# Nanobody mutations at a helical site on an archaeal TFIIB cyclin-like domain

A helical surface that mixes aliphatic and aromatic side chains with amides and charges requires a binder to cover nonpolar patches without leaving polar groups unpaired. A nanobody faced this problem on the transcription factor TFIIB cyclin-like domain-containing protein of a Nitrososphaeraceae archaeon. All structures were predicted, and every binding outcome was computed from them rather than measured.

Target sequence: MPLIDPVKCVLKLANKTGVSEKIKRAGIAYMKQVMDSNASAGRDPMGLAATVLYIACQNYGDRSRSQKYFADAAGISDVTIRNRYQELRRKILVYQHK

Starting nanobody: QVQLVESGGGSVQAGGSLRLSCAASGKIDDVLGYGWFRQAPGKEREGVAALDVLMQSTYYADSVKGRFTVSLDNAKNTVYLQMNSLKPEDTALYYCAARVGRLKLTINPADYDYWGQGTQVTVSA

Predicted starting complex, target first:
Amino acid sequence: MPLIDPVKCVLKLANKTGVSEKIKRAGIAYMKQVMDSNASAGRDPMGLAATVLYIACQNYGDRSRSQKYFADAAGISDVTIRNRYQELRRKILVYQHK
Amino acid sequence: QVQLVESGGGSVQAGGSLRLSCAASGKIDDVLGYGWFRQAPGKEREGVAALDVLMQSTYYADSVKGRFTVSLDNAKNTVYLQMNSLKPEDTALYYCAARVGRLKLTINPADYDYWGQGTQVTVSA
Repeated sequence: MPLIDPVKCVLKLANKTGVSEKIKRAGIAYMKQVMDSNASAGRDPMGLAATVLYIACQNYGDRSRSQKYFADAAGISDVTIRNRYQELRRKILVYQHK
Repeated sequence: QVQLVESGGGSVQAGGSLRLSCAASGKIDDVLGYGWFRQAPGKEREGVAALDVLMQSTYYADSVKGRFTVSLDNAKNTVYLQMNSLKPEDTALYYCAARVGRLKLTINPADYDYWGQGTQVTVSA
């Protein structure tokens, strides 16, 4: 089976949800860093895409879309997006301590 | 290429407050972290606060925890350092720094790629 590219999942979801180009670019940058940090291993790419796009929206002031909105658009549960969010948070904190 | 311009430094009496600003411009889409650093005369540069752009998580040096707050306004590409309950020991040249790449929350200056010129903060007794 061909590998599912998480960056392409961000693009697909961004186009489906109609987020701004600034938010789409941020989501792509975030996903590339998630992949480079090995934080994507073993996780559903669409679930990660929903999470990074939600984060990008929040960071750029588009708070009209909920976690549930992105979860529904990506075909995942609210619990999944919440869990991915917390997992990414923990990965960042781990790198702070050498 | 990222440019950082600090402002808001000055003189204040102990117990006072200052708010530093750091305006970021250039290729800022790649910036994933910001930090505030300071250097007093005769001392090494030390990390004060760090902010991760992705999660907006923050980390503070023990010496400032509870008194300083770092924040980011993505719409303005501006990082702030709110400094409350200032002490003479906080007197230093304060630098804003930006980090591209890596998911990391760090106050190690070696992890930062772009630096501002600094803004002086002086706290009198």

Numbering is sequential along each chain, and mutations always refer to the nanobody. Each design was made from, and compared with, the best design so far.

## CDR1 and CDR2 around target Tyr30

V53A, in CDR2, reduced predicted binding and was not kept. Val53 had hydrogen-bonded to target Asn59 through its backbone, whereas the variant could not be placed reliably. Alanine has the same backbone groups, so that contact does not explain the loss; the branched valine may have helped shape the loop.

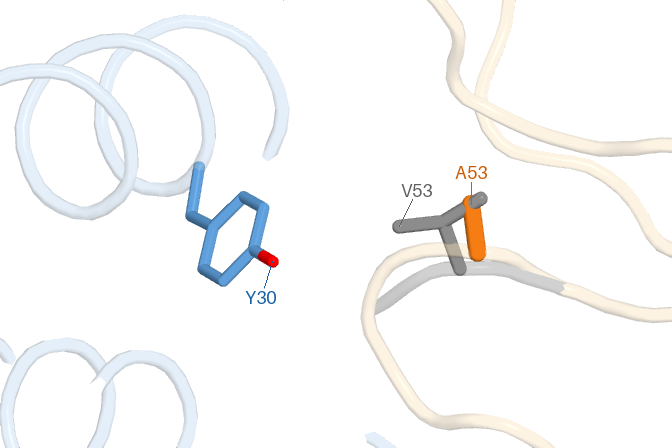
V53A laid onto the earlier design's pose near target Tyr30, with the old side chain gray, the new one orange and the target blue. Only one of the repeated predictions is pictured each time, with dashes for its possible hydrogen bonds; the description keeps to bonds found in a majority of the models.

L32Y, in CDR1, gave a large predicted gain and was carried forward. Leu32 had packed against target Tyr30 and Gln33. Tyrosine kept only the Gln33 contact but added a hydrogen bond to target Asp36, plausibly suiting this polar edge better. Nanobody Asp29 also met target Ala29, while Arg102 lost its backbone bond to target Gln33.

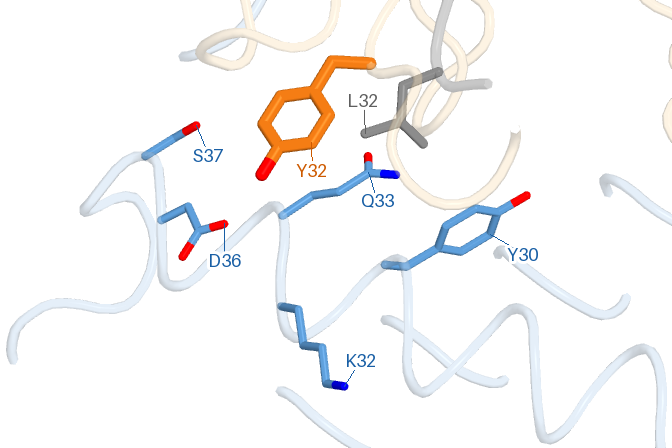
L32Y beside target Tyr30, Gln33, Asp36 and Ser37.

V53E/L105E/I107N was predicted to bind much more weakly and was dropped. Val53 had bonded to target Asn59, and in CDR3, Leu105 had skirted target Ile92, Leu93 and their neighbors while Ile107 rested on target His97. No dependable pose remained. Replacing hydrophobic side chains with charged or polar ones may have made burial costly, but their effects were not separated.

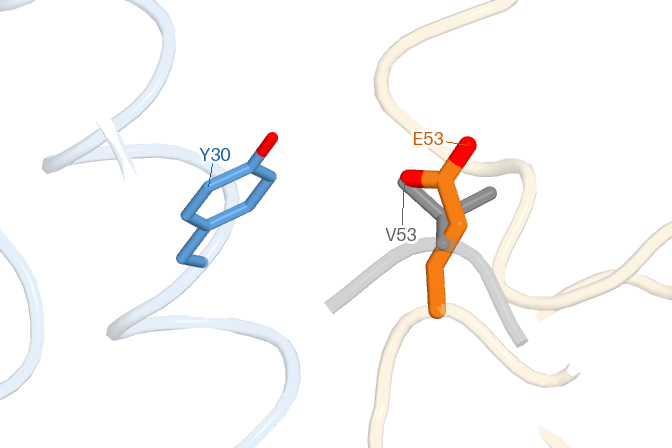
V53E laid onto the earlier design's pose near target Tyr30.

With D52L/L54I/M55L, all in CDR2, predicted binding improved, and the set was retained. Leu52 only grazed target Ile92, against which aspartate had packed. Ile54 kept the contacts with target Tyr30 and Asn59 but left target Ile55. Leu55 held target Tyr85, Arg89 and Ile92, giving up methionine's contacts with target Ile55 and Leu88. Nanobody Val53 now reached target Tyr30. Removing a charge beside a nonpolar patch may have helped, although no mutation was isolated.

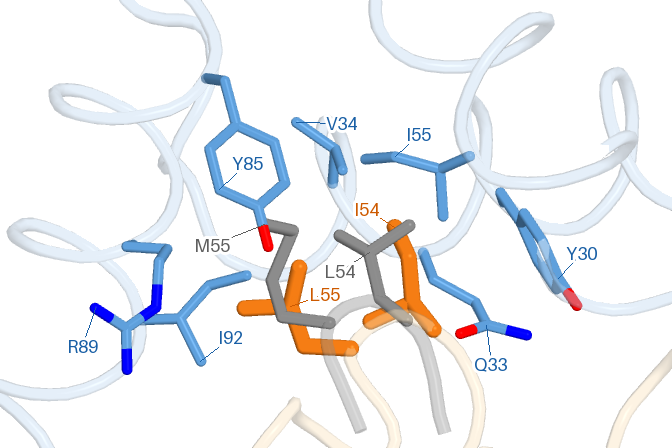
M55L and L54I among target Tyr30, Ile55, Tyr85, Arg89 and Ile92.

## The loops facing target Gln33, Leu93 and Gln96

V31T/L52H/K104Q brought a large predicted loss and was discarded. Val31 had made a backbone hydrogen bond to target Gln33, while Leu52 and Lys104 had only brushed target Ile92 and Gln96, respectively. The variant's placement was uncertain, and these modest contacts do not account for so large an effect.

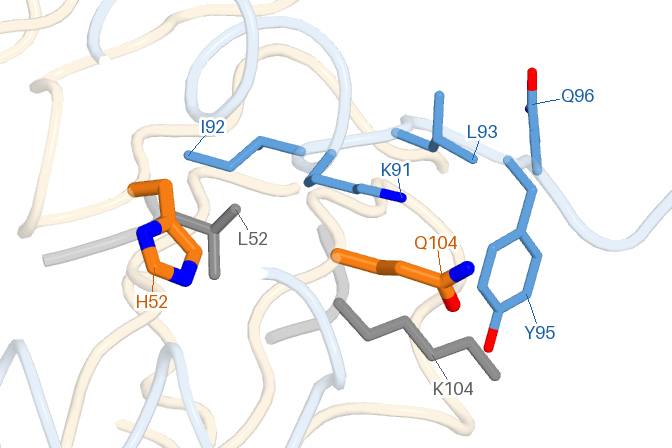
K104Q and L52H near target Ile92, Leu93, Tyr95 and Gln96.

V31I/L105V/P109K was predicted to strengthen binding and became the best design so far. Ile31 preserved the backbone bond to target Gln33, and Val105 packed against target Gln96, which leucine had scarcely reached. Position 109 made no lasting target contact as either residue. Nanobody Leu103 gained target Val34, while Gln56 lost its hydrogen bond to target Asn59. A closer CDR3 fit is one possible explanation.

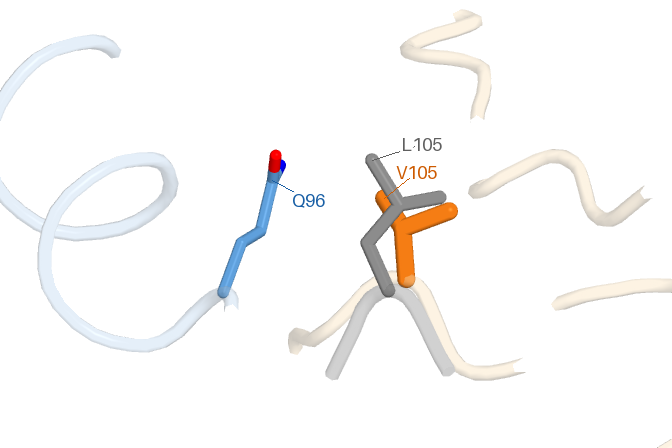
L105V beside target Gln96.

S57I/G101S improved predicted binding and was carried forward. In CDR2, Ser57 had lacked a steady partner, whereas isoleucine packed against target Leu93, a natural hydrophobic pairing. Ser101 lost glycine's marginal contact with target Ser37. Nanobody Leu103 reached target Tyr95, and both Leu103 and Val105 formed backbone hydrogen bonds to target Gln96, although Leu52 and Gln56 lost packing. Either mutation could have contributed.

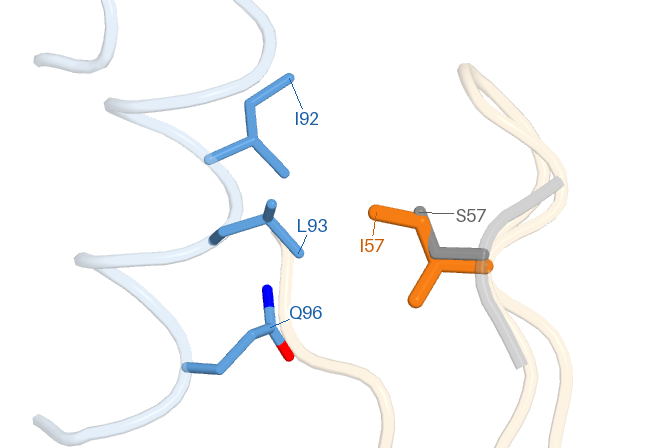
S57I near target Ile92, Leu93 and Gln96.

I31T/Y32F/I57G greatly reduced predicted binding and was not kept. Thr31 lost the backbone bond to target Gln33, though Phe32 packed against that residue as tyrosine had. Gly57 retained little contact with target Leu93, and CDR3 lost its backbone bonds to target Gln96 and its Leu103 contact with target Tyr95. New packing elsewhere in CDR2 apparently did not compensate.

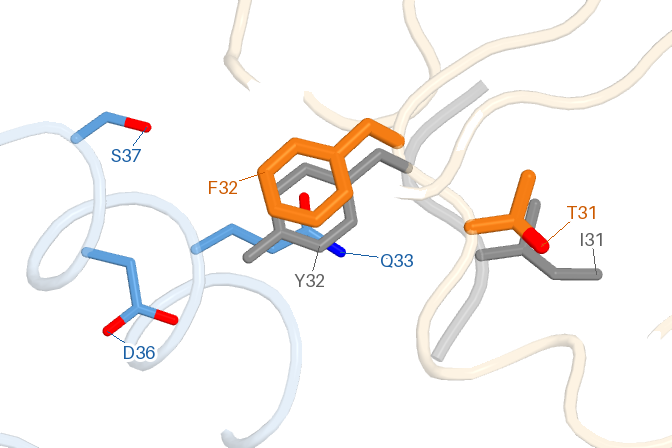
Y32F and I31T beside target Gln33, Asp36 and Ser37.

Y32T left predicted binding essentially unchanged, so tyrosine stayed. Threonine also packed against target Gln33, and nanobody Asp29 replaced Ile31 as that residue's backbone partner. CDR2 gained packing, while Leu103 lost contacts with target Tyr95 and Gln96. An aromatic ring thus seemed dispensable here; what tyrosine and threonine share, unlike the original leucine, is a hydroxyl group.

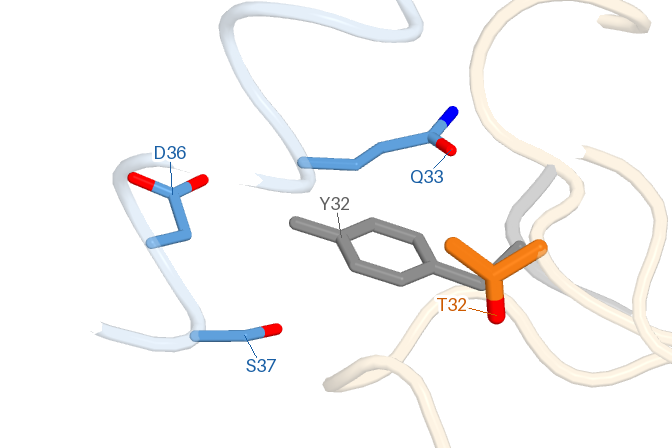
Y32T beside target Gln33, Asp36 and Ser37.

## CDR2 around target Ile55, Asn59 and Ile92

V53I/L55F/V105T was predicted to weaken binding greatly and was set aside. Ile53 reproduced valine's contacts with target Tyr30 and Asn59. Phe55 added target Tyr85 and Leu88 to leucine's contacts with target Ile55, Arg89 and Ile92. Thr105, however, lost the backbone bond and most of the packing at target Gln96, and Leu103 left target Tyr95. Crowding in CDR2 or a looser CDR3 could have been responsible.

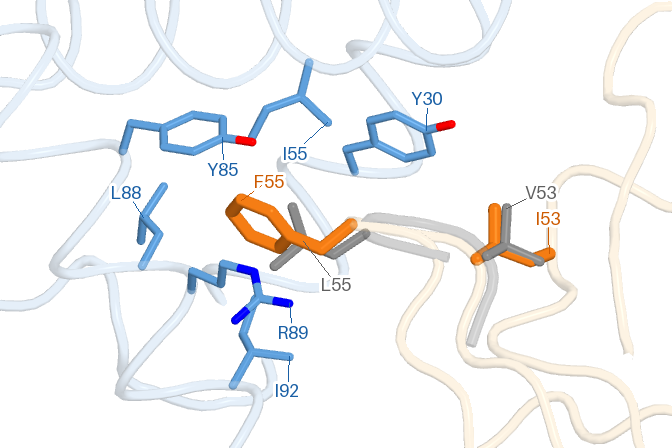
L55F and V53I among target Tyr30, Ile55, Tyr85, Leu88, Arg89 and Ile92.

L55W alone gave a predicted loss, and leucine was retained. Like phenylalanine, tryptophan extended the packing to target Tyr85 and Leu88, and nanobody Leu103 again left target Tyr95. Touching more residues did not imply a better fit: a bulky, rigid ring may have displaced the nanobody slightly.

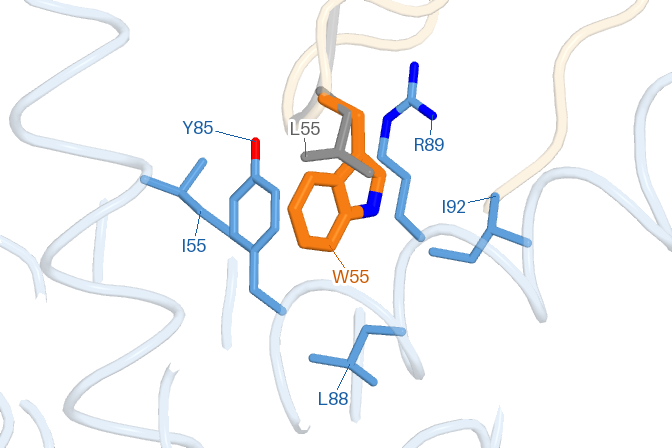
L55W among target Ile55, Tyr85, Leu88, Arg89 and Ile92.

Predicted binding was about the same with Q56M, which was not adopted. Glutamine had hydrogen-bonded to target Asn59, whereas methionine packed against it, suggesting that either interaction would serve.

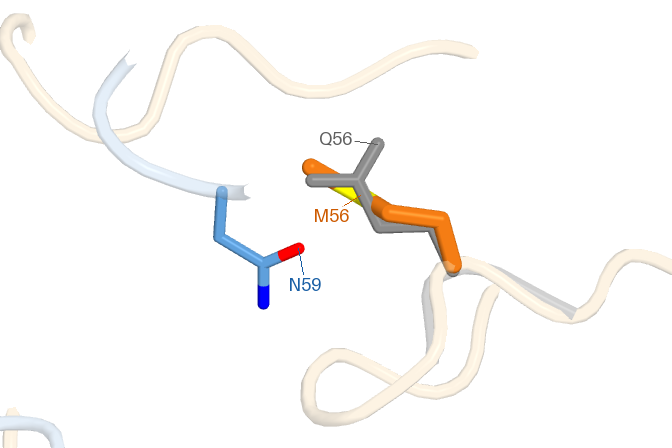
Q56M beside target Asn59.

## Contacts across the three loops

D29S/L103I was predicted to bind more weakly and was dropped. In CDR1, Asp29 had formed a salt bridge with target Arg25; neutral serine merely grazed target Ala29 and Gln33. Ile103 kept leucine's packing against target Gln33, Val34, Ser37 and Ile92, along with its backbone bonds, but missed target Tyr95. The lost charge pair, the altered branching or both may have mattered.

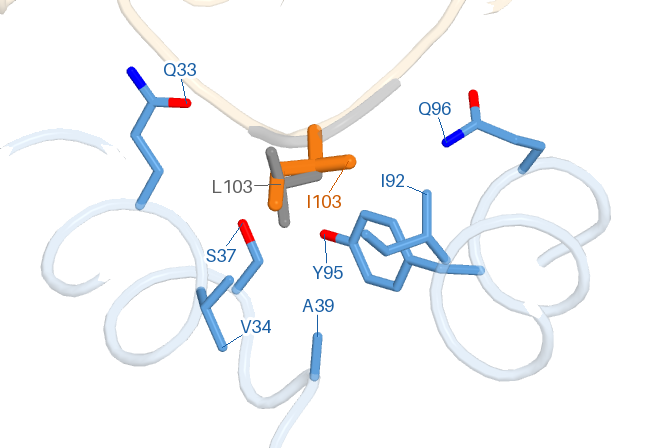
L103I among target Gln33, Val34, Ser37, Ile92, Tyr95 and Gln96.

I31V made no appreciable difference to predicted binding, and isoleucine stayed. Both residues bonded to target Gln33 through the backbone, consistent with the extra carbon mattering little. Nanobody Lys104 gained packing against target Gln96 without evident benefit.

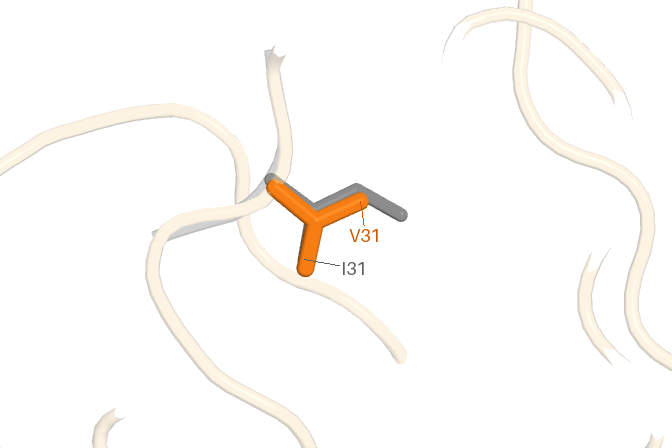
I31V, with no target residue close enough to be drawn.

Y32R/I54L/L55F reduced predicted binding and was not kept. Arg32 maintained packing against target Gln33 and added a salt bridge to target Asp36. Leu54 gained target Ile55 but lost the backbone bond to target Asn59, while Phe55 again reached target Tyr85 and Leu88. Nanobody Ile31 lost its bond to target Gln33, and Leu103 left target Val34. Any benefit from the salt bridge was apparently outweighed, perhaps by a poorer CDR2 fit.

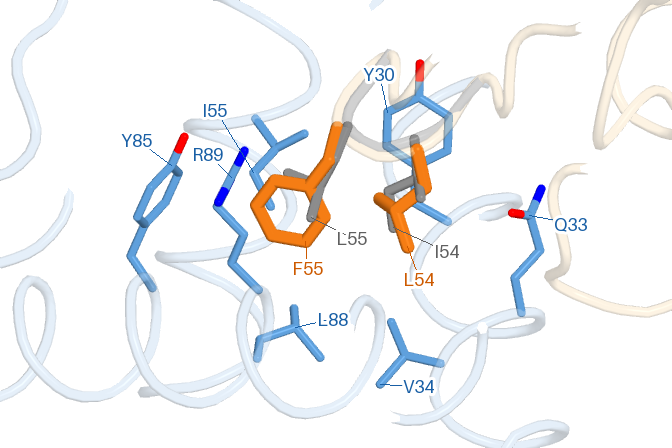
L55F and I54L among target Tyr30, Val34, Ile55, Tyr85, Leu88 and Arg89.

V105I left predicted binding unchanged, so valine remained. Isoleucine made the same backbone bond and packing contact with target Gln96, suggesting room for either β-branched hydrocarbon side chain.

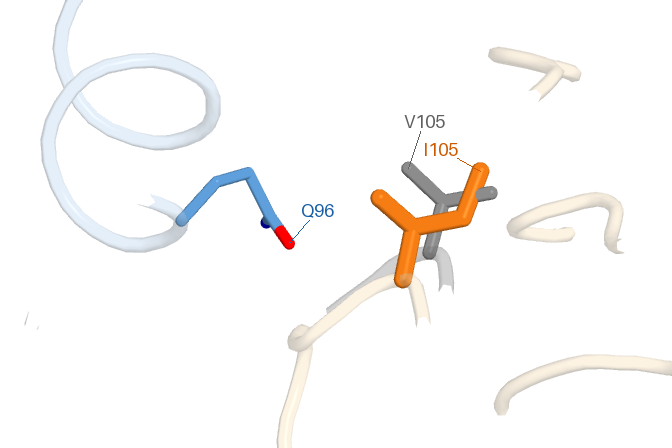
V105I beside target Gln96.

## The assembled interface

The best design overall carried V31I/L32Y/D52L/L54I/M55L/S57I/G101S/L105V/P109K. It was predicted to bind far more tightly than the starting nanobody, with a confidently modelled interface.

Final nanobody: QVQLVESGGGSVQAGGSLRLSCAASGKIDDIYGYGWFRQAPGKEREGVAALLVILQITYYADSVKGRFTVSLDNAKNTVYLQMNSLKPEDTALYYCAARVSRLKVTINKADYDYWGQGTQVTVSA

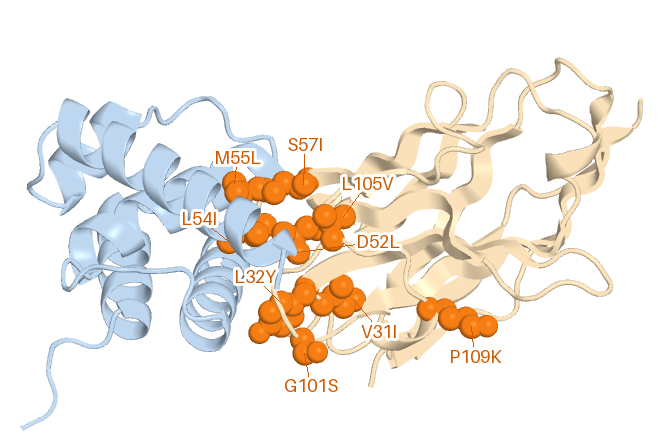
The whole final complex, with the target pale blue, the nanobody pale orange and side chains differing from the start as orange spheres.

The predictions favored an aliphatic CDR2, with Val53 and Ile54 against target Tyr30, Leu55 among target Ile55, Arg89 and Ile92, and Ile57 on target Leu93. Backbone bonds from positions 53 and 54, joined by framework Asn74, held target Asn59. In CDR3, they favored Leu103 spanning target Val34, Ile92 and Tyr95, with valine or isoleucine at 105 against target Gln96. In CDR1, the favored designs paired Asp29 with target Arg25 and placed valine or isoleucine at 31 and tyrosine or threonine at 32 beside target Gln33. Position 56 tolerated glutamine or methionine.

The clearest changes to avoid, each predicted to weaken binding alone, were alanine at 53 and tryptophan at 55. Phenylalanine at 55, threonine at 31, glycine at 57, serine at 29 and polar residues at 105 appeared only in combinations with predicted losses, so the evidence against each is less direct.